Q: The target is a DUF1465 domain-containing protein from Alphaproteobacteria, or possibly one domain of it.

Target sequence: MMGNRTMMFLERSLSETMTLLEESRVFLARVEAGEEESLTEGRRMGFHAASMRLAARLSEVMCWLLAQKAADSGEMTPEQALSPAFALSNLDVCASAEGEEDESLPERFRGMMRQSRILYERVKRLDEQMRGDPPLALRLPEDLFDA

Starting minibinder: KKKKKKKKKKKKREEEFERFLEILKDFIRIPVRKAFRDLSEDGGSDEAYEEVFKLASKIFKRIPQIYRILEKLLR

Predicted starting complex, target first:
């Protein structure tokens, strides 16, 4: 049974994820319709990679949050929800701040990129804490890396 | 009466999650299409095309997992 503080974090994170997804969808629809002037032909470089990074972040977070919610409701065991199948992954893509300072991208979009990275990192920290794993950035298994 | 409140809560959750899946589907189709369009215009390398495909695959892997969890939560 998760504590009240953890459940509040899950509900807040889920709400934030849905908000970011909706805002991002609206923004992408404007870009596809040609309604976003700052994404002219010469400034599209990197935009779709950033959009896919955003989507990857939200997909990772949502999957994890739903797994924990299912464990809390009894639809999944806690062991299953913390199994490798539901661990937050794709760190090289999702934790990258690439594009957040790219002035060729609209400020609103850069803000969504920043928000999604911060959200991903918050959930990743909780995932690592609940799994009992040390953060990879702080404790690399280099000492176990013996070829 | 208590059944009505429980049923309304379940229906709201179902609608919320179905909307989430529709939005994710758009995130796969739109960025991938634009990425390939831009690569074609810039004379993209095979490596650039493969990177776009790799990113799309990462998103794709999570969608079935989300759907399965939602089925359990909505039962």
């Amino acid at each position: 049974m998760m504590g009240n503080r953890t459940m509040m974090f899950l509900e807040r994170s889920l709400s934030e994820t849905m908000t970011l997804l909706e805002e991002s969808r609206v923004f992408l629809a404007r870009v596809e319709a040609g309604e976003e002037e700052s994404l002219t032909e010469g400034r599209r470089m990197g935009f779709h990679a950033a959009s896919m990074r955003l989507a990857a972040r939200l997909s990772e977070v949502m999957c994890w949050l739903l797994a924990q919610k299912a464990a809390d409701s009894g639809e999944m065991t806690p062991e299953q929800a913390l199994s490798p199948a539901f661990a937050l992954s794709n760190l090289d893509v999702c934790a990258s701040a690439e594009g957040e300072e790219d002035e060729s991208l609209p400020e609103r979009f850069r803000g969504m990129m920043r928000q999604s990275r911060i959200l991903y990192e918050r959930v990743k920290r909780l995932d690592e804490q609940m799994r009992g794993d040390p953060p990879l950035a702080l404790r690399l298994p280099e000492d176990l890396f013996d070829a | 009466k208590k059944k009505k409140k429980k049923k309304k809560k379940k229906k709201k959750r179902e609608e919320e999650f179905e909307r989430f899946l529709e939005i994710l589907k758009d995130f796969i189709r739109i960025p991938v299409r634009k990425a390939f369009r831009d690569l074609s215009e810039d004379g993209g390398s095979d490596e650039a095309y493969e990177e776009v495909f790799k990113l799309a695959s990462k998103i794709f892997k999570r969608i079935p997992q989300i759907y399965r969890i939602l089925e359990k939560l909505l039962r």

A: Every structure and binding outcome discussed here is computed, not measured.

Q: What happens when the binder takes D42E, K58N, I59Y and R62I?

A: Computed binding goes down sharply, and the binder has no reliable placement. Originally, Asp42 in its first helix forms a salt bridge with target Arg44. In its second helix, Lys58 hydrogen-bonds to target Asn90, Ile59 rests on Met52, Ala55 and Ala56, and Arg62 pairs with Glu60. Tyrosine may be too bulky for position 59, but no change is isolated.

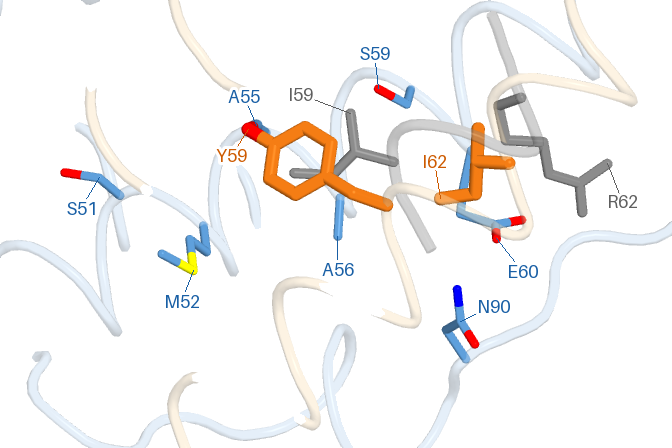
R62I and I59Y near target Met52, Ala55, Ala56 and Glu60, with old side chains gray, new ones orange and target residues blue. Dashes in these pictures mark polar contacts in a single prediction; only those that persist from model to model count as bonds in the text.

Q: What about F20Y with K72L?

A: The pair is predicted to be neutral. In the first helix, Tyr20 keeps phenylalanine's contacts with target Met18 and Met62 but loses Leu21. Position 72, late in the second helix, only grazes the target as lysine or leucine. The starting design remains the current lead.

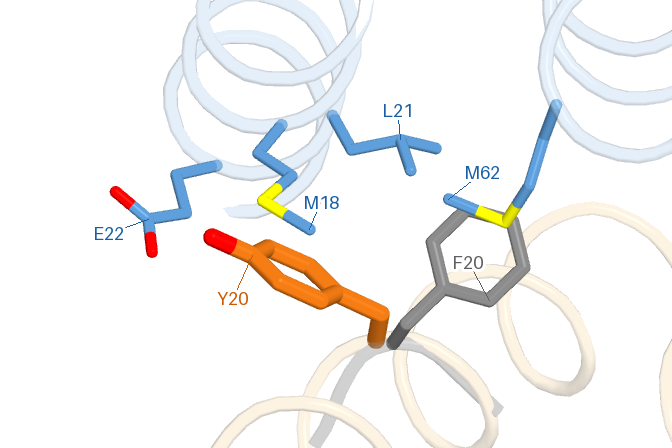
F20Y beside target Met18, Leu21 and Met62.

Q: And F17Y with L55Q?

A: This round comes out ahead in the prediction, and both changes carry forward. In the second helix, Gln55 gives up leucine's contact with target Met52, keeps Val93 and hydrogen-bonds to Asn90. In the first, Tyr17 leaves target Leu66 and just brushes Lys69. An amide plausibly suits the partly polar spot by Asn90, though either change could be responsible.

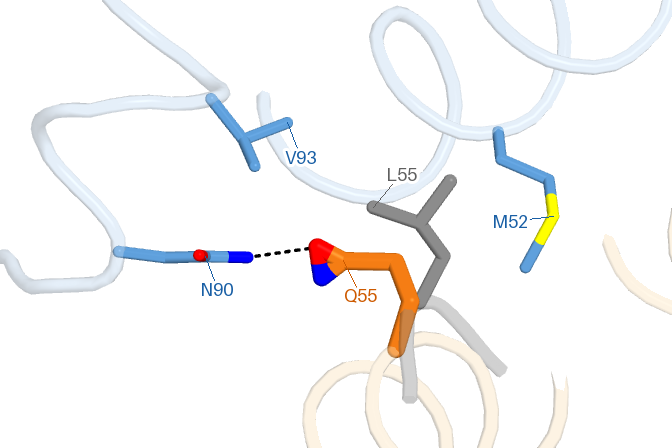
L55Q with target Met52, Asn90 and Val93.

Q: How do L24N and A56L fare?

A: They are strongly disfavored by the calculation, which finds no dependable binding arrangement. In the current lead, first-helix Leu24 lies against target Leu21, while second-helix Ala56 skims Met52. Putting polar asparagine against a hydrophobic neighbor is a likely cost, but Leu56 may contribute.

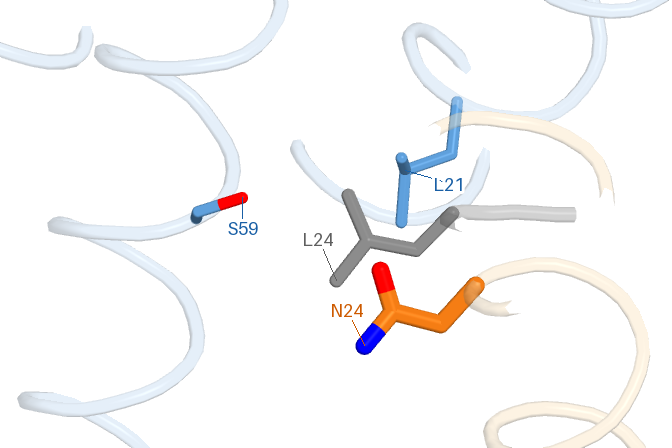
L24N near target Leu21 and Ser59.

Q: What do D38N and L73K do?

A: They are predicted to be harmless, with no gain, so neither is kept. First-helix Asn38 still touches target His48, without aspartate's hydrogen bond. At the second helix's end, Lys73 trades leucine's contacts with target Lys69 and Ala70 for Glu75. Both original interactions appear replaceable.

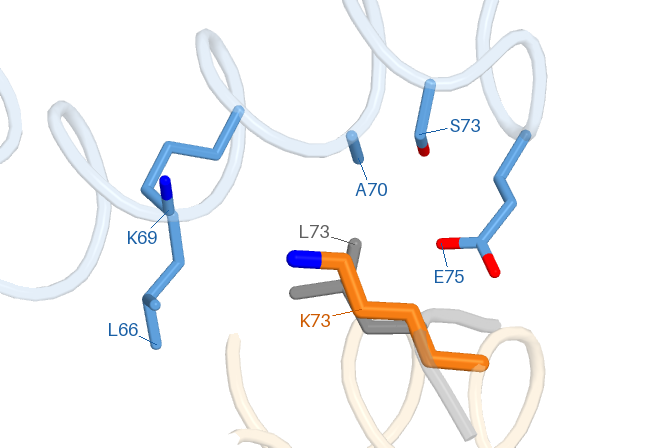
L73K among target Lys69, Ala70 and Glu75.

Q: Suppose the second helix takes V52F and A56F?

A: Computed binding goes down. Both original residues only skim target Met52. Phe52 presses on it more fully, while Phe56 stays marginal. Elsewhere, binder Pro31 loses target Ser51 and binder Leu73 loses Lys69. Two added rings may disturb the binder's seating more than the extra contact repays.

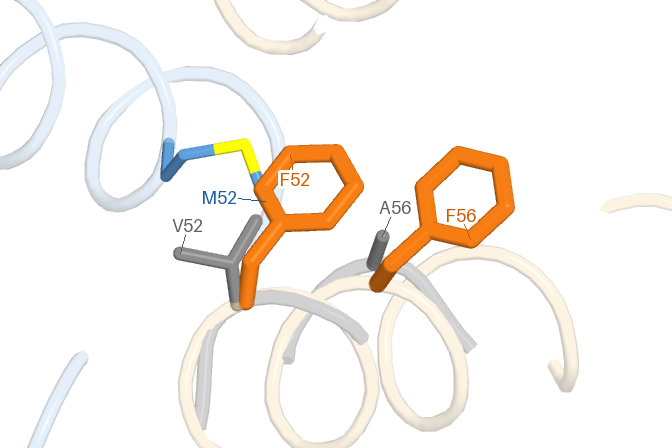
V52F and A56F next to target Met52.

Q: What comes of R19K with I66P?

A: The pair is predicted to be severely deleterious. First-helix Arg19 only grazes target Glu22, and lysine makes no lasting contact. Second-helix Ile66 sits against target Met62 and Cys63, whereas proline meets Cys63 and Phe86, and binder Gln55 loses its bond to Asn90. Proline cannot donate a backbone hydrogen bond, so helix distortion is the likelier cause.

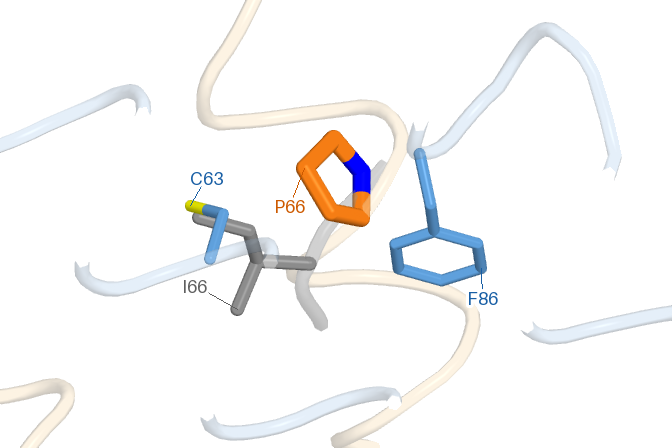
I66P by target Cys63 and Phe86, with the old binder laid onto the new pose.

Q: How about R33N and R62L?

A: They come out level in the prediction and are not adopted. First-helix Asn33 drops arginine's salt bridge with target Glu32. Second-helix Leu62 nestles against target Ser59, Glu60 and Cys63, giving up the Glu60 salt bridge and hydrogen bonds to Ser89 and the backbone of Ala85 and Ala87. Nonpolar contact may compensate, so losing that network probably cannot alone explain the round containing R62I.

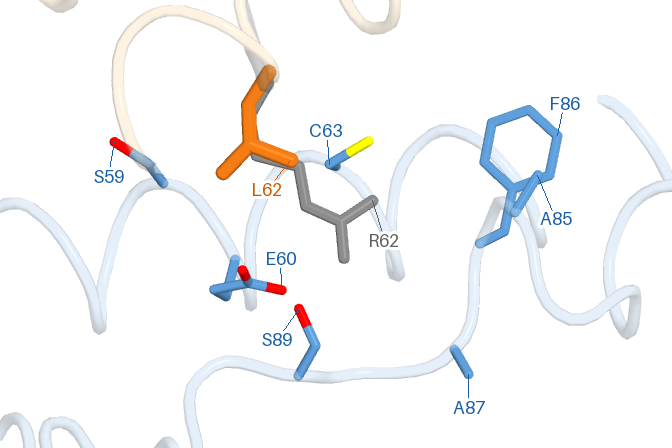
R62L with target Ser59, Glu60, Cys63, Ala85, Ala87 and Ser89.

Q: What if the first helix takes F20I, I23Q, I30K and D38Q?

A: Computed binding holds about steady, though the binder sits differently. The old residues touch the target around Met18, Leu21, Leu28 and His48, while none of the replacements keeps a persistent contact. With the pose altered, this says little about individual positions, and the current lead stays.

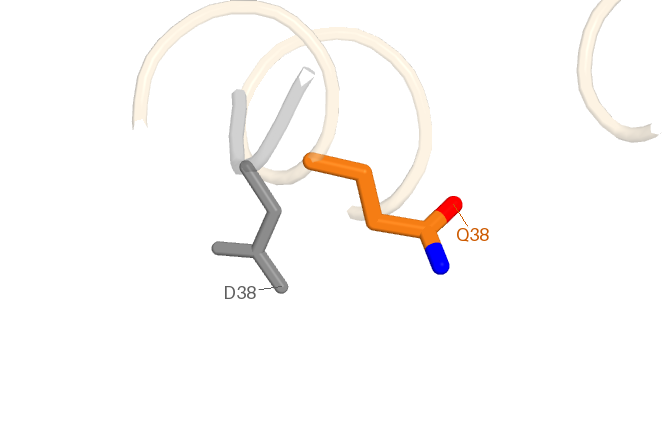
D38Q, with the old binder laid onto the new pose and no target residue close enough to draw.

Q: And K34G with D38I, also in the first helix?

A: The calculation neither favors nor disfavors them, and they are set aside. Position 34 brushes target His48 either way. Ile38 exchanges aspartate's hydrogen bond to His48 for contact with target Arg43, Arg44, Met45 and His48. The wider contact may merely offset the lost bond.

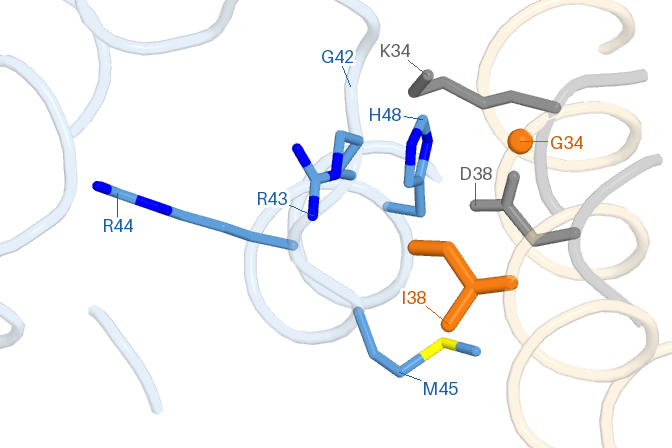
D38I and K34G near target Arg43, Arg44, Met45 and His48.

Q: What follows from I28R, R33K, D42V and K72N?

A: The set is predicted to be harmful. In the first helix, Arg28 loses isoleucine's faint contact with target Ser59, Lys33 loses the salt bridge to Glu32, and Val42 newly touches Glu41. Second-helix Asn72 eases away from target Glu75. The same bridge disappears in the neutral round with R33N, so these contacts offer no clear culprit.

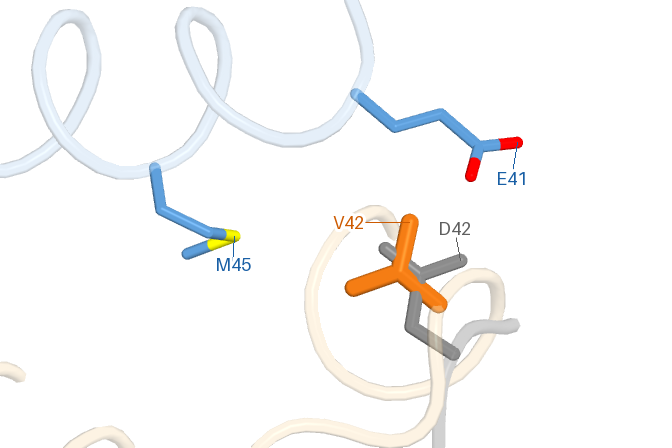
D42V beside target Glu41 and Met45, with the old binder laid onto the new pose.

Q: How do E16Q and L73F compare with the current lead?

A: They are predicted to be neutral and are not kept. First-helix position 16 holds no stable target contact as glutamate or glutamine. Phe73 lies against target Lys69 and Ala70 just as leucine does, so the larger ring seems to find nothing extra.

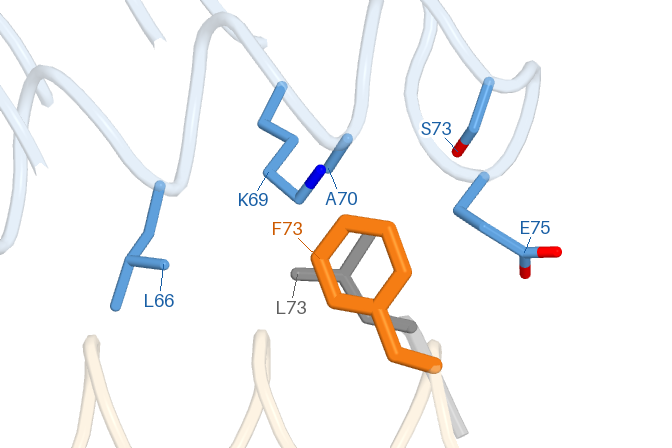
L73F against target Lys69 and Ala70.

Q: What about F27M with A56R?

A: Computed binding is essentially unchanged, and so is the current lead. First-helix Met27 retains phenylalanine's contacts with target Ser24, Leu28, Leu54 and Ala55, adding Leu21 and Leu58. A flexible hydrophobic chain apparently suits this patch too. Arg56 skims target Met52 as alanine does, so size alone at 56 seems insufficient to explain the earlier setbacks.

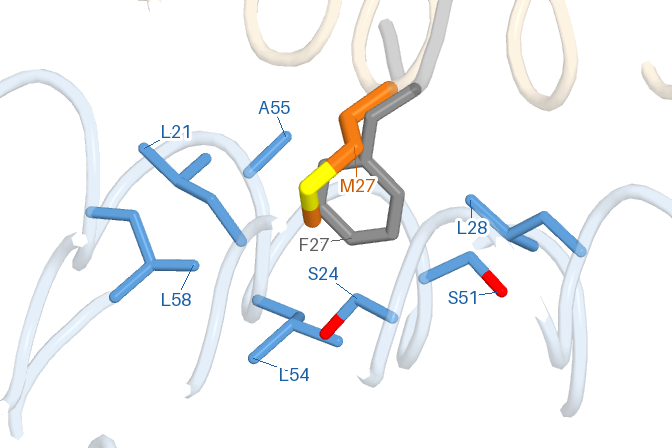
F27M among target Leu21, Ser24, Leu28, Leu54, Ala55 and Leu58.

Q: What happens with F20G and K34G in the first helix?

A: They are predicted to be beneficial, and both join the current lead. Gly20 gives up most of phenylalanine's contact with target Met18, Leu21 and Met62. Gly34 goes from lysine's light touch on target His48 to a backbone hydrogen bond. Meanwhile, binder Tyr17 gains target Leu14 and Met18, and binder Arg13 pairs with Glu11. Removing bulk may let the helix settle closer. K34G brings no predicted gain alongside D38I, which hints at a role for Gly20 without isolating it.

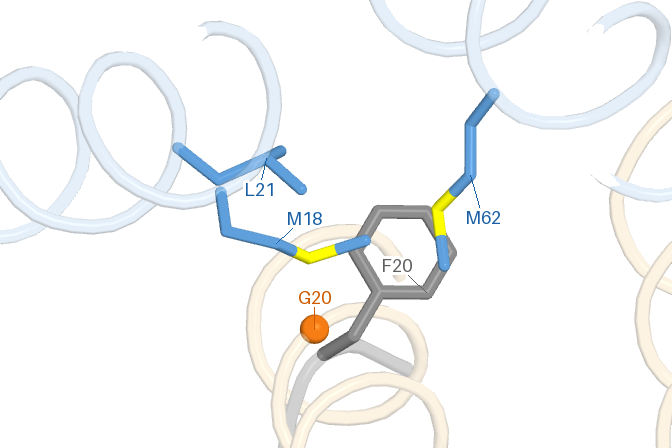
F20G near target Met18, Leu21 and Met62.

Q: And R19Y, I30K, L70W and L73N?

A: This round comes out behind in the prediction. In the first helix, Tyr19 gains target Met18 and a hydrogen bond to Glu22, while Lys30 keeps isoleucine's neighbors, Leu28 and Glu32. In the second, Trp70 loses leucine's hold on target Leu66, and Asn73 moves from Ala70 to Glu75. The recently gained contacts of binder Arg13 and Tyr17 also vanish, which may outweigh Tyr19's additions.

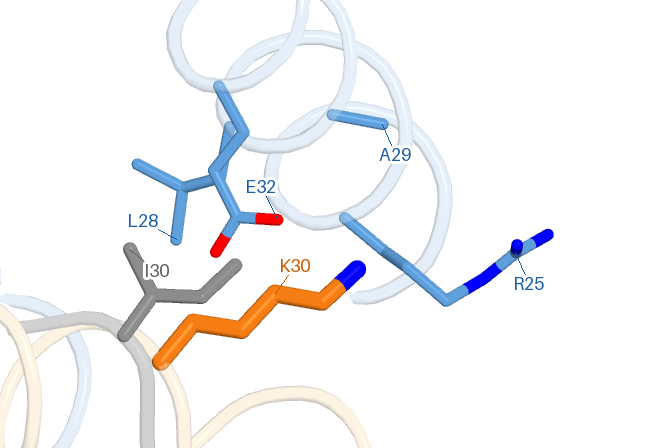
I30K beside target Leu28 and Glu32.

Q: What do E16W, I23T, I30G and D42A do to the first helix?

A: Computed binding goes up, and all are carried forward. Glu16 touches only target Met18, whereas Trp16 spreads over Leu14, Ser15 and Met18. Thr23 keeps target Leu21 and Arg25 but releases Glu22. Gly30 leaves target Glu32 and only grazes Leu28, which binder Pro31 now meets. Position 42 has no stable contact either way. A broad ring on a largely hydrophobic patch plausibly helps, as may smaller side chains nearby, but the credit cannot be divided.

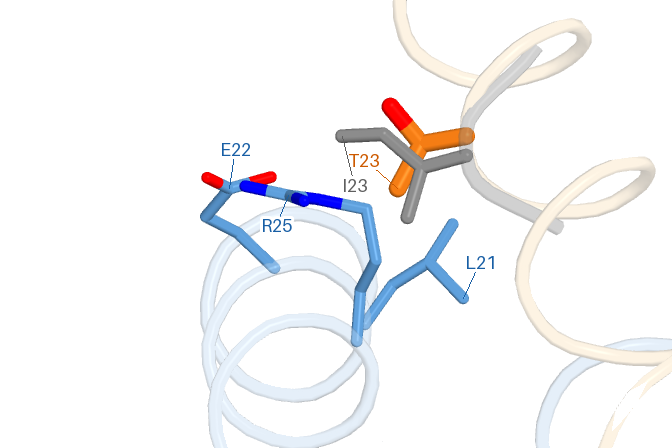
I23T with target Leu21, Glu22 and Arg25.

Q: How do W16Y, F27I, K72L and L73M fare?

A: They are predicted to be neutral, so none is kept. In the first helix, Tyr16 retains only target Met18, and Ile27 swaps Leu54 for Arg25 within the same patch. In the second, Leu72 loosens lysine's contact with target Glu75 and Met76, while Met73 keeps Ala70 and adds Lys69. Tryptophan's full reach thus seems dispensable in this combination.

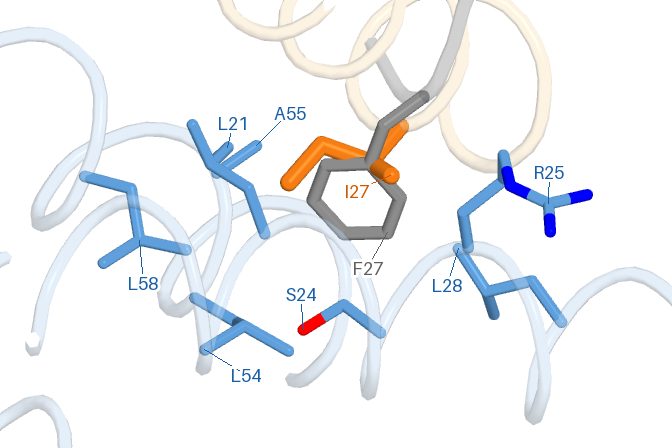
F27I among target Leu21, Arg25, Leu28, Leu54 and Ala55.

Q: Which design is best overall?

A: The one carrying E16W, F17Y, F20G, I23T, I30G, K34G, D42A and L55Q. Its predicted binding is far better than the starting design's, and its interface is modelled with confidence.

Final sequence: KKKKKKKKKKKKREEWYERGLETLKDFIRGPVRGAFRDLSEAGGSDEAYEEVFKQASKIFKRIPQIYRILEKLLR

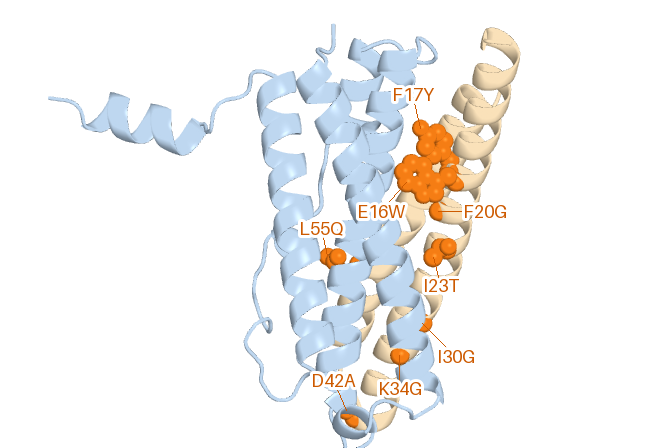
The final complex, with the target pale blue, the binder pale orange and side chains that differ from the start as orange spheres.

Q: What does this target want from a binder?

A: The predictions favor two helices lining a largely hydrophobic surface. On the binder's first helix, that means aromatics at 16 and 17 near target Leu14, Met18 and Leu66, leucine at 24 against Leu21, and a hydrophobic residue at 27 by Leu28 and Ala55. Small residues at 20, 23, 30 and 34 accompany the predicted gains, always in combination with other changes.

On the second helix, the best design places Gln55 for a hydrogen bond to target Asn90, and isoleucines at 59, 66 and 69 along the stretch from Met52 to Ala67. Binder Arg62 makes a rich polar network around target Glu60, although leucine is tolerated there. Positions 38 and 73 accept varied side chains.

The calculations caution against proline at 66, asparagine at 24, tyrosine at 59, tryptophan at 70 and paired phenylalanines at 52 and 56, though none is tested alone. Overall, they appear to favor a close fit along the helices over added bulk or extra contacts at any one position.